# Substitutions in an antibody Fv against a Bacilli acetyltransferase

Target, an acetyltransferase from Bacilli: MAKEIQQGTSSFYIGDDETNPTAEIHYAESEDGNLIVDHTFVSEELRGQGVGEKLVKEVVQFARDKQKKIIPECTFAQKQFERNQDYQDVLLKN

Starting Fv, numbered sequentially along each chain: VH: QVQLQESGPGLVKPSETLSLTCTVSGFPVDILPWHWVRQAPGKGLEWLGVILYRGRTEYNTPFTSRLTISVDTSKNQFSLKLSSVTAADTAVYYCARRFQVALAHWGQGTLVTVSS VL: EIVLTQSPDFQSVTPKEKVTITCRASQSVESFLHWYQQKPDQSPKLLIKHASTLQSGIPSRFSGSGSGTDFTLTINSLEAEDAATYYCQQAYSDLLTFGQGTKLEIK

Here is the predicted structure of the unmutated complex.
């Protein structure tokens, strides 16, 4: 049963609570206050439904709302930023 | 600036466990990911694995049954344990951090010799 | 597993010459191909990420090109300090792999 994406303490996730999610994207704050996206997880039962892409979209919008940049450190997030020109406004460059 | 330094015994007996620690300076270890890479004498680089958020790990296929990577946030360190070693595990071991897709930060490396 | 094959394995070169090293992947890695330099008794140093992005502090005589399966590292006007082993590495998959290395020596 798919649930909506919820905001956690330092994540966006699907599941009953943020400590045992069935899907999540996690971020940490850098020393400069930017968002380091270090983890993306989608359980096997949720695979193939675009959940990972939606999670990245949520963190991108969160960064926009907070006027922060993103440092994509996990493989999935890195690929999403490579493939999506729409996300470049929040990508930390240089 | 993040700095990495490997430490541990340089000599390990066959069948025992190789145990190494990477001390991280200038960056919190609880901001993942952290990698281990090794290089046997005269050979190329071999990726061993990575530790990710919530203690998830990804290990290179030959090492899935023998390798454990863990983090100690109180000491700002992460560690490698490789069980049941043989002479084939003799190598220089590097810790590394990925930044924007590439392994941008490396430790000095530490030689571990597996010998009777 | 994505296998990376470098060519050549070894090259003896004269200073000021142009040097080309190739890396061929067993399947497309898009632009997730990186180049490292390793001098004797030193750790690897990142030279180029994402096929062509030169890292800060790396001399401009180094450049990279390619996408998909075929990649090239070029050193324009080789200097003696460039004697080293060079590795390509892909991060397209979560199972990272390196090429076997290309050793450059000065004649």
């Amino acid at each position: 049963m798919a649930k909506e994406i919820q905001q956690g303490t330092s994540s966006f996730y699907i599941g009953d609570d943020e400590t045992n999610p069935t899907a999540e994207i996690h971020y940490a704050e850098s020393e400069d206050g930017n968002l380091i996206v270090d983890h993306t997880f989608v359980s096997e039962e949720l695979r193939g439904q675009g959940v990972g892409e939606k999670l990245v979209k949520e963190v991108v919008q969160f960064a926009r709302d907070k006027q922060k940049k993103i440092i994509p450190e996990c493989t999935f997030a890195q690929k999403q930023f490579e493939r999506n020109q729409d996300y470049q406004d929040v990508l930390l460059k240089n | 600036q993040v700095q990495l330094q490997e430490s541990g015994p340089g000599l390990v007996k066959p069948s025992e466990t190789l145990s190494l620690t990477c001390t991280v300076s200038g960056f919190p270890v609880d901001i993942l990911p952290w990698h281990w890479v090794r290089q046997a004498p005269g050979k190329g680089l071999e990726w061993l694995g990575v530790i990710l958020y919530r203690g998830r790990t990804e290990y290179n296929t030959p090492f899935t049954s023998r390798l454990t990577i863990s983090v100690d946030t109180s000491k700002n360190q992460f560690s490698l344990k490789l069980s049941s070693v043989t002479a084939a595990d003799t190598a220089v071991y590097y810790c590394a951090r990925r930044f924007q897709v590439a392994l941008a930060h490396w430790g000095q490396g530490t030689l571990v010799t597996v010998s009777s | 597993e994505i296998v990376l094959t470098q060519s050549p394995d070894f090259q003896s070169v004269t200073p000021k010459e142009k040097v080309t090293i190739t890396c061929r992947a067993s399947q497309s890695v898009e632009s997730f191909l990186h180049w490292y330099q390793q001098k004797p008794d030193q750790s690897p140093k990142l030279l180029i990420k994402h096929a062509s992005t030169l890292q800060s502090g790396i001399p401009s005589r180094f450049s990279g090109s390619g996408s998909g399966t075929d990649f090239t590292l070029t050193i324009n006007s080789l200097e003696a300090e460039d004697a080293a082993t060079y590795y390509c590495q892909q991060a397209y998959s979560d199972l990272l792999t390196f090429g076997q290395g290309t050793k450059l020596e000065i004649k």

All structures and effects on binding described here were computational predictions, not measurements.

## Candidate 1: heavy Q100Y

Scoring heavy Q100Y, in CDR-H3, suggested poorer binding. Neither the starting Fv nor this candidate could be placed reliably on the target, so no contacts explained the difference. The starting design remained the parent, the base for the next substitution.

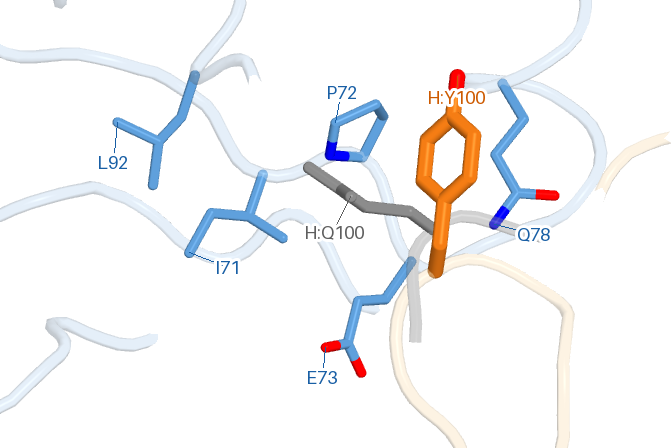
Heavy Q100Y, with the old side chain gray, the new one orange, and target Ile71, Pro72, Glu73, Gln78 and Leu92 blue. The close-ups each come from a single predicted structure, whose polar contacts are dashed; the description keeps to bonds found in a majority of the models.

## Candidate 2: heavy V101N

Following heavy V101N, in CDR-H3, the complex showed improved predicted binding. The Fv now took up a defined position, with heavy Asn101 hydrogen-bonding to target Gln78 and resting against it. An amide offers polar groups that valine lacks, which probably helped seat the loop. This candidate became the parent.

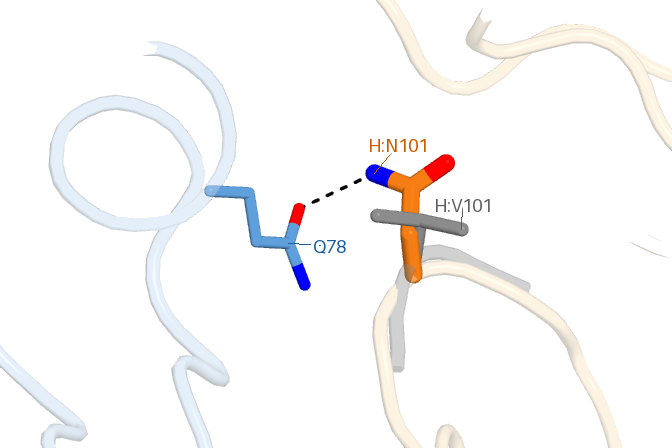
Heavy V101N beside target Gln78.

## Candidate 3: heavy Q100Y

On this parent, the heavy Q100Y variant was predicted to bind better, and it was kept. Heavy Gln100 had hydrogen-bonded to the backbone of target Leu92 and, through its own backbone, to target Glu73. Tyrosine preserved these bonds and added packing against target Ile71 and Leu92, nonpolar partners suited to its ring. The same substitution had hurt earlier, so its benefit apparently depended on heavy Asn101.

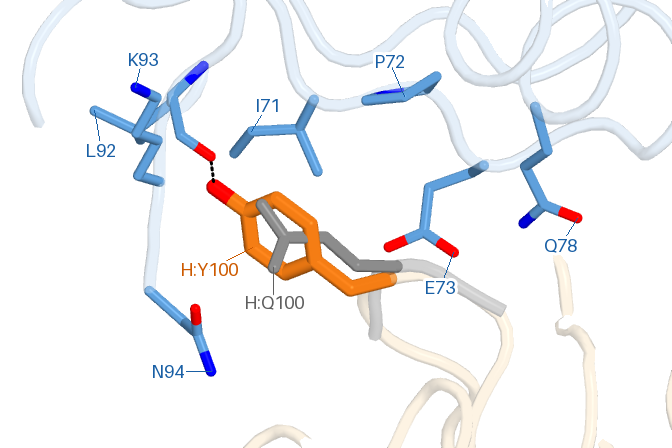
Heavy Q100Y among target Ile71, Pro72, Glu73, Leu92 and Asn94.

## Candidate 4: heavy R54L

Scoring heavy R54L, in CDR-H2, suggested much poorer binding, and it was dropped. Heavy Arg54 had formed a salt bridge with target Glu24 and a hydrogen bond to the backbone of target Glu18. With leucine, no dependable binding mode emerged. A hydrophobic side chain probably suited this acidic patch badly.

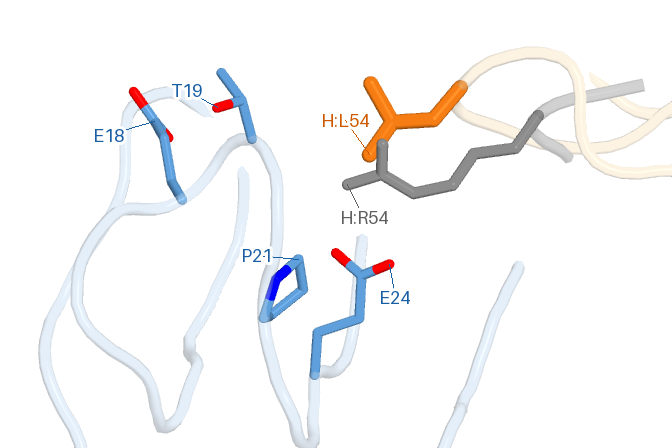
Heavy R54L near target Glu18, Thr19, Pro21 and Glu24.

## Candidate 5: heavy N101I

Following heavy N101I, modelled binding was severely impaired, and the parent stood. Isoleucine could not replace the hydrogen bond from heavy Asn101 to target Gln78, and the Fv's placement became uncertain. As with the original valine, a branched nonpolar side chain seemed a poor match here.

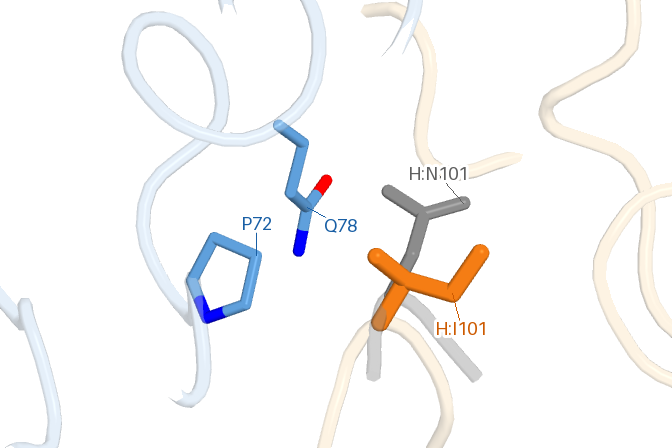
Heavy N101I with target Pro72 and Gln78.

## Candidate 6: heavy I31Q

The heavy I31Q variant, altered in CDR-H1, was expected to bind better and became the parent. Heavy Ile31 had packed against target Ala28 and Ile36, whereas glutamine only grazed target Ala28 and Asp38. Heavy Leu32, Pro33 and Leu52 gained packing against target Ile36, Asp38 and His39, respectively. That rearrangement may have outweighed the hydrogen bonds lost from heavy Tyr53, Arg98 and Asn101 to target His26, the Glu73 backbone and Gln78.

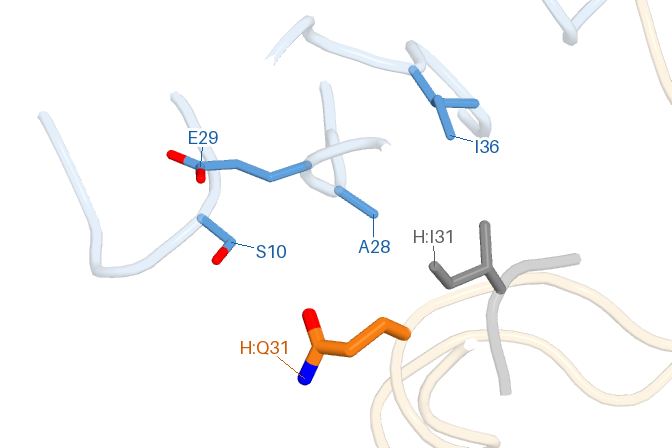
Heavy I31Q near target Ser10, Ala28, Glu29 and Ile36.

## Candidate 7: heavy N101K

Scoring heavy N101K suggested far weaker binding, so asparagine stayed. In the parent, heavy Asn101 now hydrogen-bonded to target Thr75; with lysine, the Fv had no reliable placement. Polarity alone was apparently insufficient, and lysine may have been too long or its charge unwelcome.

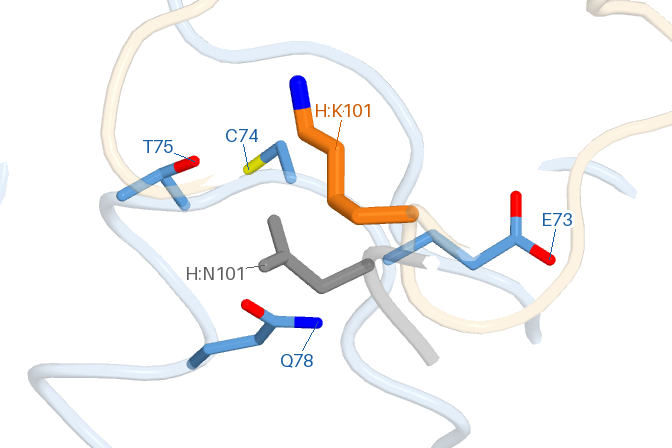
Heavy N101K beside target Glu73, Cys74, Thr75 and Gln78.

## Candidate 8: light A91S

Following light A91S, in CDR-L3, computed binding improved, and serine was carried forward. Both residues hydrogen-bonded to target Thr75 through their backbone, so direct contacts did not explain the gain. Heavy Asn101 acquired a hydrogen bond to the backbone of target Glu73, hinting at an indirect adjustment of CDR-H3.

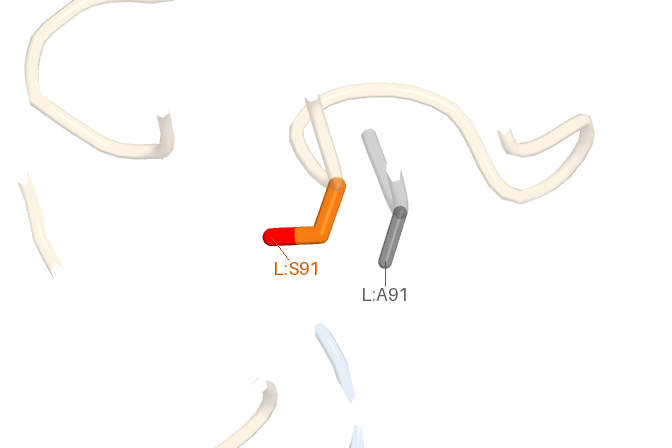
Light A91S, with no target residue close enough to be drawn.

## Candidate 9: heavy Y53F

The heavy Y53F variant, in CDR-H2, was predicted to bind about as well as the parent and was not adopted. Phenylalanine lost tyrosine's hydrogen bond to target Glu24 but still lay against target Glu24, His26 and His39. The ring seemed to matter more than its hydroxyl.

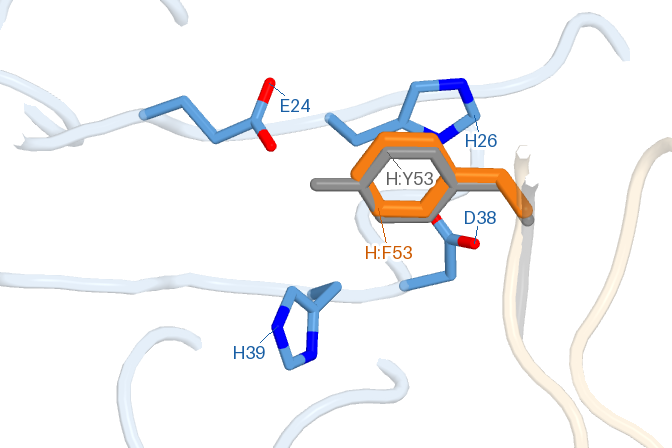
Heavy Y53F with target Glu24, His26, Asp38 and His39.

## Candidate 10: heavy R98G

Scoring heavy R98G, in CDR-H3, suggested a large loss of binding, and it was discarded. Heavy Arg98 had only brushed target Glu73, Cys74 and Thr75, yet glycine left the complex without a trustworthy arrangement. Such light contacts did not account for the loss; arginine may have supported a loop shape that flexible glycine could not hold.

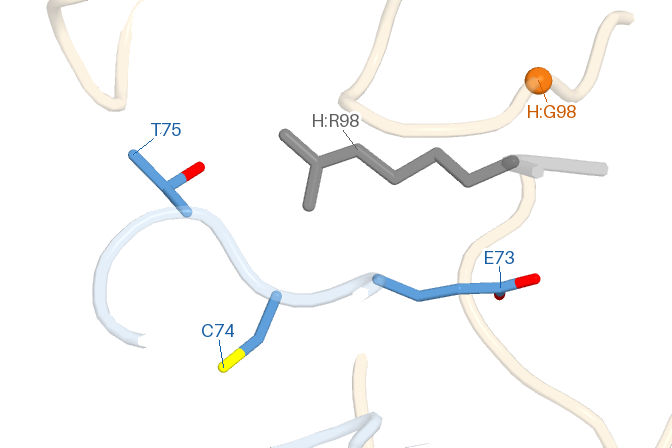
Heavy R98G near target Glu73, Cys74 and Thr75.

## Candidate 11: heavy Y100H

Following heavy Y100H, the complex showed impaired predicted binding, so tyrosine remained. Histidine still packed against target Ile71 and Asn94 and made a backbone hydrogen bond to target Glu73. However, it lost tyrosine's packing with target Pro72 and Leu92 and its bond to that leucine's backbone. Light Lys49 also lost its hydrogen bond to target Asn94. The smaller ring probably could not span this surface.

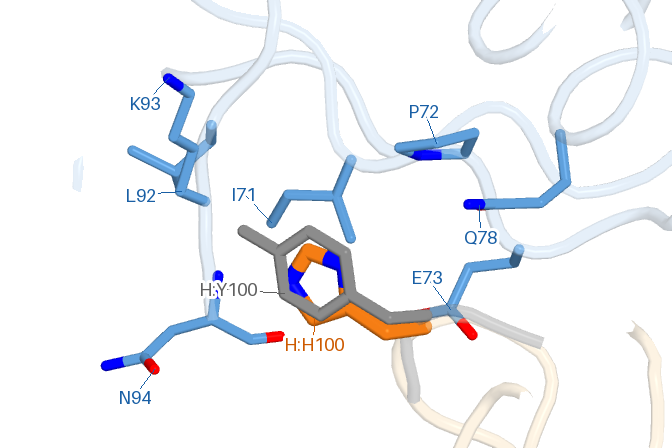
Heavy Y100H among target Ile71, Pro72, Glu73, Leu92 and Asn94.

## Candidate 12: heavy P33G

The heavy P33G variant, in CDR-H1, was modelled as binding better and became the parent. Proline had rested on target Asp38, which glycine scarcely reached. Heavy Phe27 shifted its packing from target Ser30 to Ala28, heavy Arg56 gained packing against target His39 and Phe41, and heavy Tyr53 lost its hydrogen bond to target Glu24. A freer backbone may have let the neighboring side chains settle more favorably.

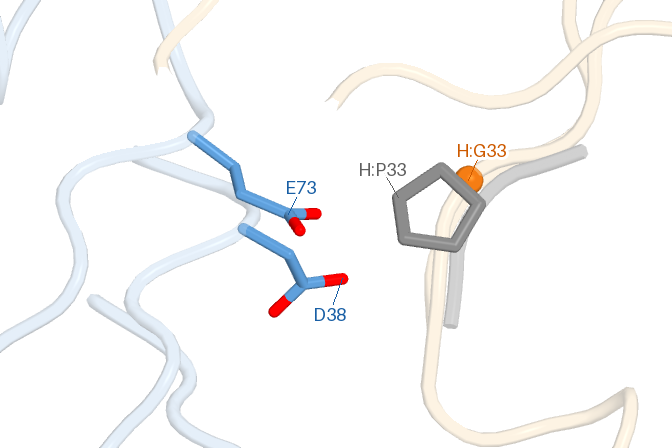
Heavy P33G with target Asp38 and Glu73.

## Candidate 13: heavy Y53K

Scoring heavy Y53K suggested much poorer binding, and the parent was retained. Lysine kept the hydrogen bond that heavy Tyr53 now made to target Ser10 but lost its packing against target Glu24 and His26. Since phenylalanine had been tolerated, the flat aromatic surface was probably what counted.

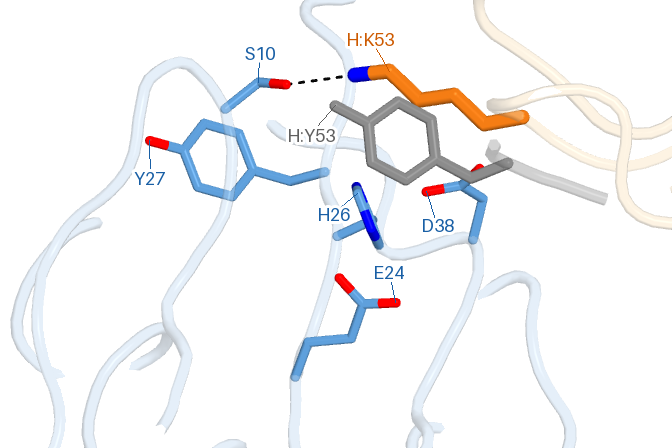
Heavy Y53K near target Ser10, Glu24 and His26.

## Candidate 14: heavy F99Y

Following heavy F99Y, in CDR-H3, predicted binding was essentially unchanged, and phenylalanine stayed. Either ring packed against target Ile71. The added hydroxyl found no partner on the target and apparently brought little benefit or cost.

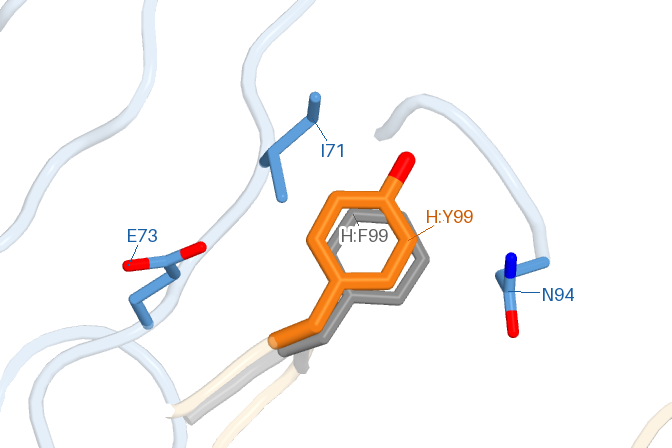
Heavy F99Y beside target Ile71, Glu73 and Asn94.

## Candidate 15: heavy R54N

The heavy R54N variant was expected to bind better and was kept. Asparagine only skimmed target Glu24, giving up arginine's salt bridge there, its packing against target Thr19 and its bond to the target Glu18 backbone. Heavy Tyr53 regained its hydrogen bond to target Glu24. Heavy Arg56 gained one to target Asn20, while losing a salt bridge with target Glu24 and packing against target His39 and Phe41.

These exchanges did not clearly explain the improvement. They did suggest that leucine's earlier setback, albeit on a different parent, reflected its hydrophobicity more than the missing charge.

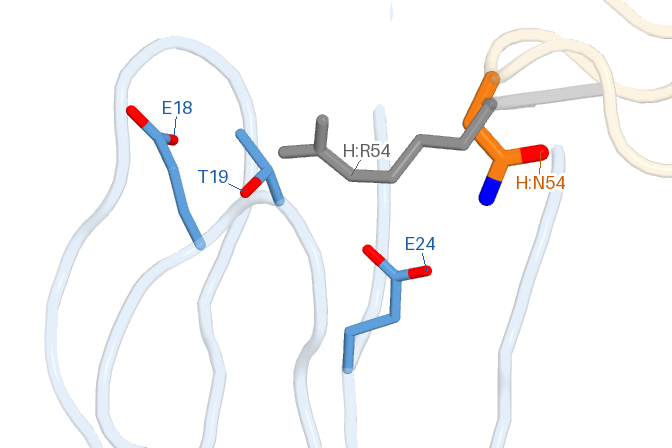
Heavy R54N near target Glu18, Thr19 and Glu24.

## Heavy I31Q, P33G, R54N, Q100Y and V101N with light A91S

Candidate 15 was the best design overall, with a confidently modelled interface and far better predicted binding than the start.

Final Fv: VH: QVQLQESGPGLVKPSETLSLTCTVSGFPVDQLGWHWVRQAPGKGLEWLGVILYNGRTEYNTPFTSRLTISVDTSKNQFSLKLSSVTAADTAVYYCARRFYNALAHWGQGTLVTVSS VL: EIVLTQSPDFQSVTPKEKVTITCRASQSVESFLHWYQQKPDQSPKLLIKHASTLQSGIPSRFSGSGSGTDFTLTINSLEAEDAATYYCQQSYSDLLTFGQGTKLEIK

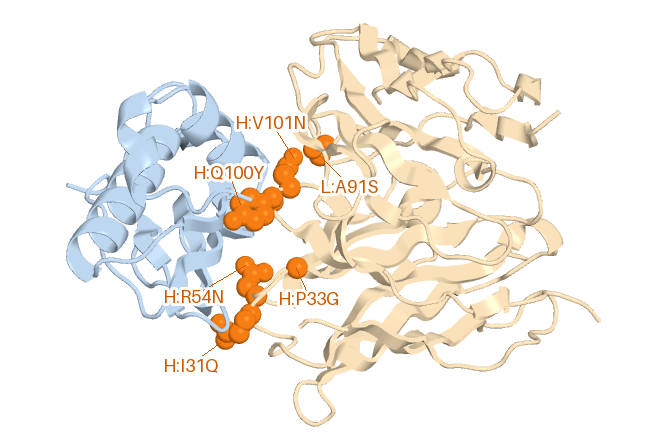
The whole final complex, with the target pale blue, the Fv pale orange and the side chains that differ from the start as orange spheres.

The predictions favored a CDR-H3 with a short, neutral amide at heavy 101, hydrogen-bonding to target Glu73 and Thr75 and lying against target Gln78. With that in place, they favored tyrosine at heavy 100, spanning target Ile71, Pro72, Leu92 and Asn94. Either phenylalanine or tyrosine served at heavy 99, against target Ile71, and at heavy 53, against target Glu24, His26 and His39. Heavy Gln31, Gly33 and Asn54 and light Ser91 were also preferred, probably for their effects on neighbors.

Other contacts were modelled but never tested by substitution. Heavy Phe27 and Leu32 covered target Ile36, heavy Arg97 paired with target Glu73, and light Glu30, Ser31, Phe32, His50 and Tyr92 lined the target helix from Thr75 to Arg83.

The predictions disfavored valine, isoleucine or lysine at heavy 101, histidine at heavy 100, lysine at heavy 53, leucine at heavy 54, and glycine in place of heavy Arg98, despite that arginine's scant contact with the target.